Side-chain variants of an antibody Fv modelled against a Bacteroidota PAS domain

A protein surface that mixes charged side chains with exposed hydrocarbon poses a double problem. A binder must cover the nonpolar patches while compensating any charge that it takes out of water. The site considered here, on a PAS domain-containing protein from Bacteroidota, is of this kind, with lysine, arginine and acidic residues lying among leucines and isoleucines.

Target sequence: MPDLNLYNESLKNADLKDKSIIMPLMSWDIYSNYYQDLKAQNADFSQLTDLKIGYNWDLKIDLLEELQNNDTILVTNVDLKIEFASQGILEMTGYLPEEVIGKSPKMFQGEKTSEEKRQQIKEAILAQKPFEATVVNYRKSGETYDCHIRSFPVFNKKGQLSHFIALEKAA

Starting Fv: VH: QVQLVQSGAEVKKPGASVKVSCKASGYTDLLVYYNWVRQAPGQGLEWMGEIFFLRGSTYYDEKFQGRVTMTRDTSISTAYMELSRLRSDDTAVYYCAREEDFFENGLAYWGQGTTVTVSS VL: DIQMTQSPSFLSASVGDRVTITCRASQSVLSLLAWYQQKPEKAPKRLIYKASTLSSGVPSRFSGSGSGTEFTLTISSLQPEDFATYYCQQDGDLPSTFGQGTKLEIK

Modelled complex:
């Protein structure tokens, strides 16, 4: 968590008596956005870890790495309702995380989502198997975009289906 | 393609129970919610609850919580709604309705309705 | 619970008129709104889903628009067979709720 520490070390290295000279007025917006992104990622990781512990997931993927490598992580329960959406969903779709909780992932699809892809997704859900596909999704504005989805079932340590995780990237 | 056929009209006394069936024909899709909607004479549509056909998970409107039970039998593609402790204001047409599939909102298919009359 | 309020509750219009029915939600339902037509003694029929997508087999004179809390059903050129009651429904939040209905009479 690393770049805030680098910023702090830079201040220490500048010899504290001259802090007024090293005040980085021009950098505040850049550091503020970067710092907010790190805080959002840490909050997302904490919430995903709470789900993993609370539902006793038998999950071997690195959730922090996947948060870093994907635009959005979605978690749905066995009734296909969204229980978690990472903060990156806002930039990817225009929806706030709290707007999508309790909704069905169908909210992101529409007329241009192909029937072939719909059938592929249904078969994977019923078979409790992973799938990977690029599908046409819709932003809150109504604009379409290609969404690359890697989805897989998550079982608890008793072998029972607990959730589905979707790792998503705007293409 | 999908037809929903409901059980026949019922006449009941106050305090009794009624169980309405809804049999789907054609393509069977497990990844859908069945909804139950009622309509009292001359009134609008009133949502009662839903059931996820694959798992049998339910959600009931608070108005019916404790009196309604929704079940299903996937082997015969049939959903059920049971309403207990009937009152005269439960007189209505009861509809089952189903989503097209997992990817479309709203109720694409509707049963013909089952008239339930509650009178002393 | 999200309340759905339709206006007008009653509408009388002539064949060929452009008709507009509105539906307001007490909270955002995003675009998870459907419109239904119900003729006397018949089950409702879905006209529109996702606020603006026309259901299969529905004439193109029907259209829907809106998102969030305000939605509109439009019939561009009213036909005699459009005599019916129209309902909106949100299914983005539980419990799902219907508007009170708009009865459309043809002069």
């Amino acid at each position: 968590m690393p770049d805030l520490n680098l910023y702090n070390e830079s201040l220490k290295n500048a010899d504290l008596k001259d802090k007024s000279i090293i005040m980085p007025l021009m950098s505040w917006d850049i550091y503020s956005n970067y710092y907010q992104d790190l805080k959002a990622q840490n909050a997302d990781f904490s919430q995903l870890t709470d789900l993993k512990i609370g539902y006793n997931w038998d999950l071997k993927i690195d959730l922090l790495e996947e948060l870093q490598n994907n635009d959005t992580i979605l978690v749905t329960n066995v009734d296909l309702k969204i229980e978690f959406a990472s903060q990156g969903i806002l930039e990817m779709t225009g929806y706030l995380p709290e707007e999508v909780i309790g909704k069905s992932p169908k909210m992101f699809q529409g007329e241009k989502t192909s029937e072939e892809k719909r059938q592929q997704i249904k078969e994977a859900i019923l078979a409790q198997k992973p799938f990977e596909a690029t599908v046409v999704n819709y932003r809150k504005s109504g604009e379409t975009y290609d969404c690359h989805i890697r989805s897989f079932p998550v079982f608890n340590k008793k072998g029972q289906l607990s959730h589905f995780i979707a790792l998503e990237k705007a293409a | 393609q999908v037809q929903l056929v409901q059980s026949g009209a019922e006449v009941k006394k106050p305090g009794a129970s009624v169980k309405v069936s809804c049999k789907a024909s054609g393509y069977t899709d497990l990844l859908v919610y069945y909804n139950w909607v009622r309509q009292a004479p001359g009134q609008g549509l009133e949502w009662m609850g839903e059931i996820f056909f694959l798992r049998g998970s339910t959600y009931y409107d608070e108005k019916f919580q404790g009196r309604v039970t929704m079940t299903r039998d996937t082997s015969i593609s049939t959903a059920y709604m049971e309403l207990s402790r009937l009152r005269s204001d439960d007189t209505a047409v009861y509809y089952c309705a189903r989503e097209e599939d997992f990817f479309e909102n709203g109720l694409a298919y509707w049963g013909q309705g089952t008239t339930v009359t509650v009178s002393s | 619970d999200i309340q759905m309020t339709q206006s007008p509750s009653f509408l009388s219009a002539s064949v060929g008129d452009r008709v507009t029915i509105t539906c307001r939600a007490s909270q955002s339902v995003l675009s998870l709104l459907a419109w239904y037509q119900q003729k006397p003694e018949k089950a409702p029929k879905r006209l529109i889903y996702k606020a603006s997508t026309l259901s299969s087999g529905v004439p193109s004179r029907f259209s829907g628009s809106g998102s969030g809390t305000e939605f509109t059903l439009t019939i561009s050129s009213l036909q005699p067979e459009d005599f019916a009651t129209y309902y909106c429904q949100q299914d983005g939040d539980l419990p799902s709720t219907f508007g009170q209905g708009t009865k459309l009479e043809i002069k």

Every verdict on binding below derives from a prediction of the interface, and the structures too are computed rather than measured. Binder residues are marked HC (heavy chain) or LC (light chain), and unmarked residues belong to the target. Numbering is sequential along each chain. Each design is built on and compared with the working design, the best so far, which is initially the starting Fv.

(1) The first design combines HC L31→F and HC E99→Y. The leucine, in CDR-H1, rests on the target's helical residues K122, I125 and L126, and the CDR-H3 glutamate forms a salt bridge with K106. The pair is computed to be strongly unfavorable. No reliable complex is obtained, so the cause can only be inferred: tyrosine cannot balance the lysine's charge, and phenylalanine may crowd the helix.

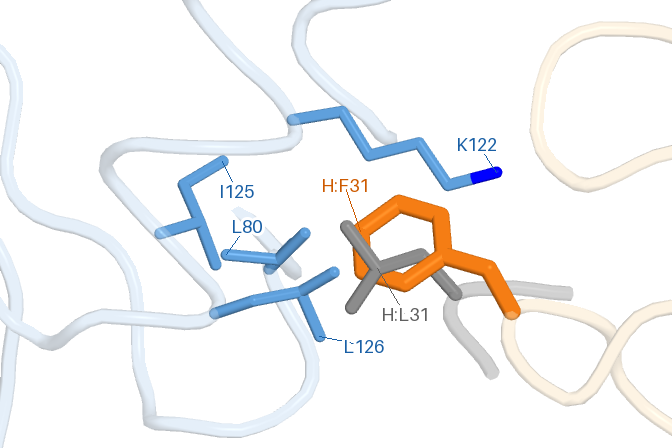
HC L31→F, with the old side chain in gray, the new one in orange, and target L80, K122, I125 and L126 in blue. The close-ups each come from a single predicted structure, whose polar contacts are dashed; the text counts only contacts that most of the models share.

(2) HC E100→K reverses the charge of a CDR-H3 residue with no stable target contact, while LC L30→D replaces a CDR-L1 leucine lying against target Y95 and E99. The design comes out ahead in the prediction and becomes the working design. HC K100 pairs with E115, though it sits near R118. LC D30 still touches Y95 and pairs with K103, though near the acidic target E99, and K103 loses its contacts with LC L32 and LC G92. The new salt bridges may outweigh the repulsions, but neither mutation is tested alone.

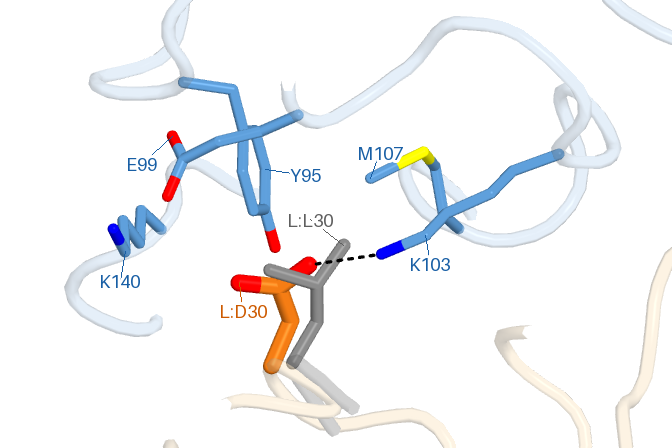
LC L30→D with target Y95, E99, K103 and M107.

(3) HC E50→D shortens the CDR-H2 glutamate that pairs with K81, and HC E99→Y again replaces the partner of K106. The calculation strongly disfavors this design and yields no trustworthy binding mode. The tyrosine is shared with design 1, which casts suspicion on it, although aspartate may also be too short to reach K81.

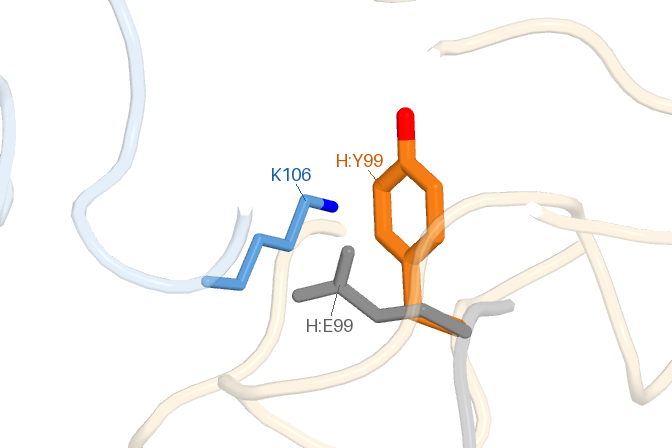
HC E99→Y with target K106.

(4) HC Y33→F alters a CDR-H1 tyrosine that hydrogen-bonds to the D79 backbone and leans on K81. It comes with LC D30→L, at the residue touching Y95 and paired with K103. The combination is predicted to be neutral and is not retained. The ring stays against K81 without the hydrogen bond, and HC K100 loses its bridge to E115. The leucine returns to target Y95 and E99, while K103 meets LC L32 and pairs with LC D93, so gains may offset losses.

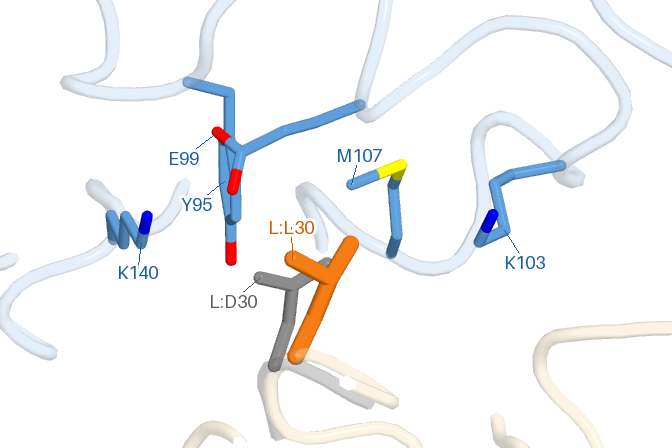
LC D30→L with target Y95, E99, K103 and M107.

(5) HC L30→D and HC F52→H put polar groups in place of a leucine that contacts L126 and a CDR-H2 ring that covers D79 and L80. This design falls far behind in the prediction. Its placement on the target is uncertain, but either mutation could plausibly deprive a target leucine of its nonpolar partner.

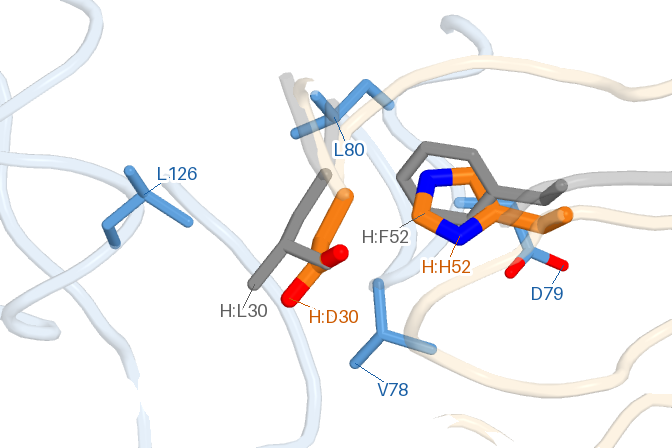
HC F52→H and HC L30→D with target V78, D79, L80 and L126.

(6) HC F103→D is a single mutation in CDR-H3, where the ring lies among Q109, R118, I121 and K122. It is predicted to be severely deleterious. The aspartate keeps only the Q109 contact, and the HC K100 bridge to E115 and the LC T53 contact with E111 are also lost. Despite the positive charges nearby, this spot seems to call for a large nonpolar group, probably to cover I121 and the hydrocarbon stems of the arginine and lysine.

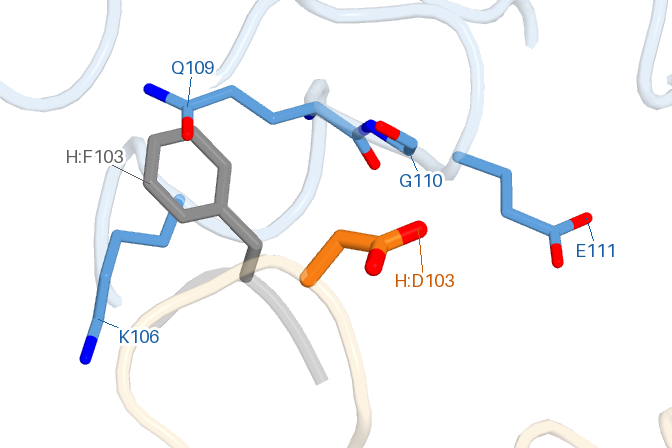
HC F103→D, with the old binder laid onto the new pose, beside target K106, Q109, G110 and E111.

(7) HC F52→V shrinks the side chain over D79 and L80, and HC F102→W enlarges a CDR-H3 ring that also touches L80. The design underperforms in silico by a wide margin, and no dependable complex emerges. Valine may leave a gap or tryptophan may not fit, and the two effects cannot be separated.

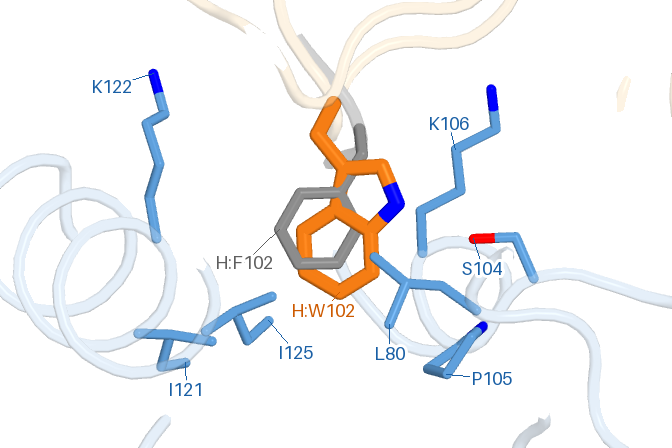
HC F102→W with target L80, P105, I121, K122 and I125.

(8) HC R55→T replaces a CDR-H2 arginine that contacts V78 and pairs with D79, while LC D30→L again removes the aspartate beside Y95 and K103. The calculation favors this design, and both mutations are carried forward. The threonine keeps the V78 contact and hydrogen-bonds to D79. The light-chain contacts rearrange as in design 4, with LC D93 taking over K103, and HC K100 is no longer close to E115 or R118. A compact polar residue may suit the V78–D79 loop, but design 4 also carries HC Y33→F and so does not isolate the threonine's effect.

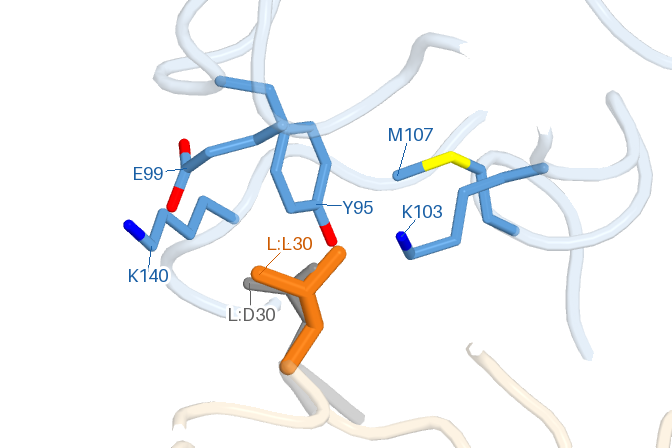
LC D30→L beside target Y95, E99, K103 and M107.

(9) LC L30→I exchanges the leucine against target Y95 and E99 for its β-branched isomer. The result is level with the working design in the prediction, and leucine stays. Isoleucine touches Y95, K103 and M107, apparently trading one set of contacts for another of similar value.

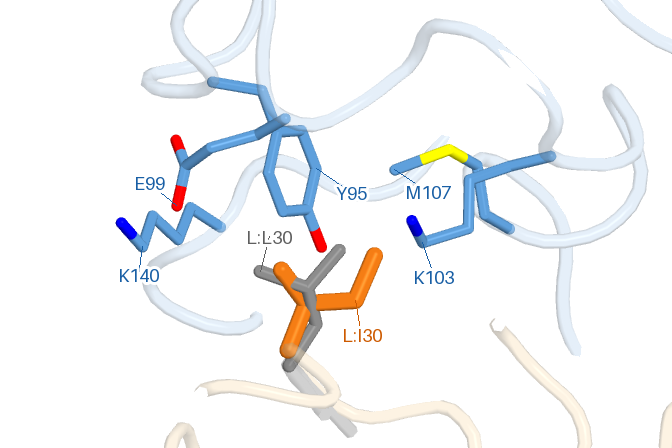
LC L30→I with target Y95, E99, K103 and M107.

(10) HC F102→M replaces a ring that now rests on L80 and P105. This single mutation is predicted to be beneficial and enters the working design. Methionine keeps L80 and reaches K122 and I125 in place of P105. Nearby, HC D101 gains contact with K122, and HC K100 again pairs with E115 close to R118. A flexible, unbranched side chain probably fits between strand and helix better than a rigid ring does.

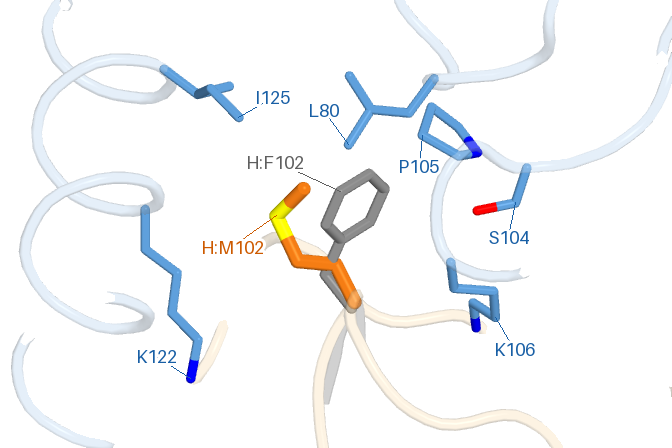
HC F102→M with target L80, P105, K122 and I125.

(11) HC L31→D puts a charge where leucine covers K122, I125 and L126. LC K50→T shortens a CDR-L2 lysine that hydrogen-bonds to the backbone of M107 and Q109. The pair is computed to be unfavorable and is dropped. Both new residues only graze the target, and HC D101 loses its packing against K122, although LC G92 regains a backbone hydrogen bond to K103. Lost nonpolar cover and the threonine's short reach may both contribute.

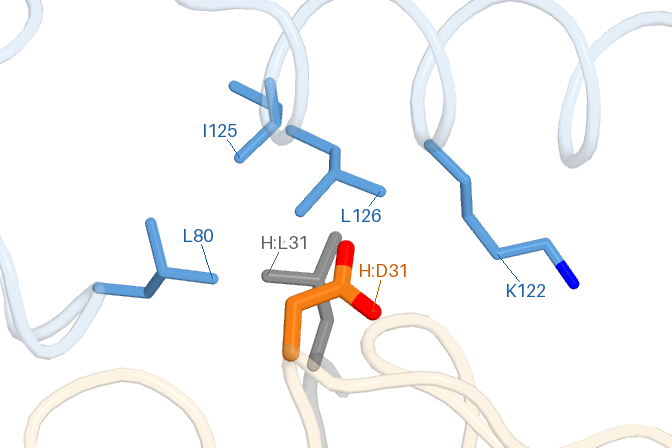
HC L31→D with target L80, K122, I125 and L126.

(12) HC D29→G removes a CDR-H1 carboxylate paired with K122, and HC N105→S changes a CDR-H3 residue that just brushes K106. The calculation shows no clear preference, so the working design stands. Glycine makes no stable contact, serine remains marginal, and the HC E104 backbone loses its hydrogen bond to K106. The contacts do not explain why these losses cost so little, though exposed polar interactions often compete poorly with water.

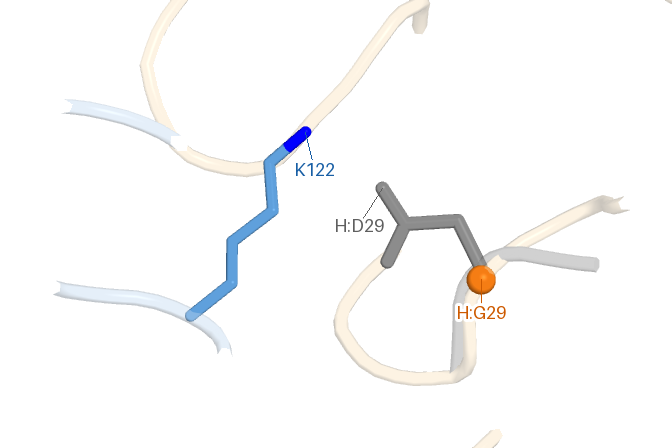
HC D29→G with target K122.

(13) HC S57→T adds a methyl group to a CDR-H2 serine hydrogen-bonded to D79, and LC S52→T does the same at a CDR-L2 position with no lasting target contact. The design performs about equally in silico and is not adopted. HC T57 preserves the hydrogen bond and adds some packing against D79, while LC T52 remains unengaged. The conserved hydroxyl probably accounts for the tolerance in the heavy chain.

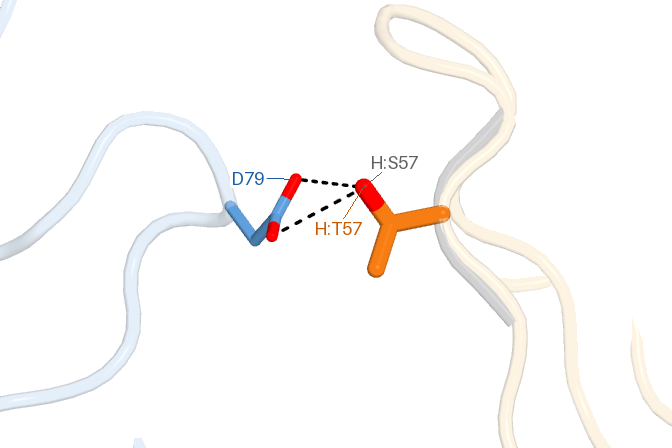
HC S57→T with target D79.

(14) HC T55→L replaces the threonine at V78 and D79, and HC F103→Q replaces the ring among Q109, R118, I121 and K122. The design is heavily disfavored by the calculation, which cannot place it with confidence. In light of design 6, loss of the ring is the likelier cause, but leucine also lacks a hydroxyl for D79.

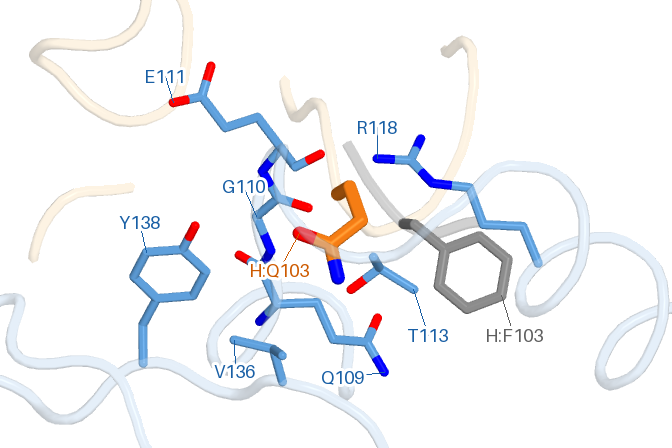
HC F103→Q, with the variant laid onto the earlier design's pose, beside target Q109, E111, R118 and Y138.

(15) HC L54→V shortens a CDR-H2 leucine that contacts L126, and LC G92→A adds a methyl group to a CDR-L3 residue at the fringe of K103. The predicted effect is neutral, and neither mutation is kept. Valine scarcely reaches L126, while alanine settles against K103 as LC L32 loses that contact. These small changes may roughly cancel.

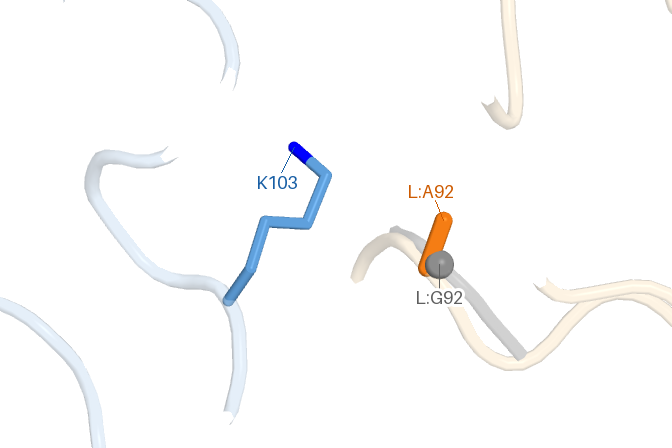
LC G92→A with target K103.

The best design overall is design 10, which comes out far ahead of the starting Fv in the prediction and has a confidently modelled interface. It carries HC R55→T, HC E100→K and HC F102→M, with the light chain back at its starting sequence.

Final Fv: VH: QVQLVQSGAEVKKPGASVKVSCKASGYTDLLVYYNWVRQAPGQGLEWMGEIFFLTGSTYYDEKFQGRVTMTRDTSISTAYMELSRLRSDDTAVYYCAREKDMFENGLAYWGQGTTVTVSS VL: DIQMTQSPSFLSASVGDRVTITCRASQSVLSLLAWYQQKPEKAPKRLIYKASTLSSGVPSRFSGSGSGTEFTLTISSLQPEDFATYYCQQDGDLPSTFGQGTKLEIK

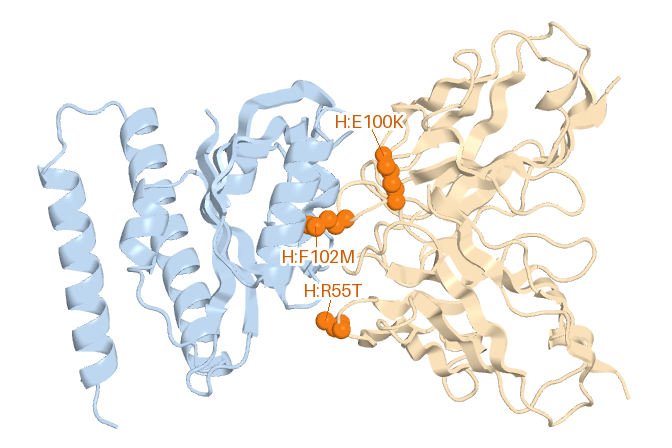
The final complex, with the target in pale blue, the binder in pale orange, and side chains that differ from the start as orange spheres.

The predictions favor a binder that presents a nonpolar surface to L80 and the helix face from R118 to L126. The clearest evidence comes from single mutations in CDR-H3, where phenylalanine is far preferable to aspartate at HC 103 and flexible methionine is preferable to phenylalanine at HC 102. Paired mutations suggest, less directly, keeping HC L30, HC L31 and HC F52 to complete that surface.

Around it, the favored designs place glutamates at HC 99 and HC 50, facing K106 and K81, and the best offers D79 small hydroxyl-bearing residues at HC 55 and HC 57. It also has lysine at HC 100 near E115, although that residue's own contribution is unresolved. The substitutions tried at HC 29, 33, 54, 57 and 105 and at LC 30, 52 and 92 appear tolerated, mostly as members of pairs. The calculations argue against polar or acidic residues in the nonpolar core, even beside target lysines, against tyrosine at HC 99, and against combining a smaller HC 52 with a bulkier HC 102.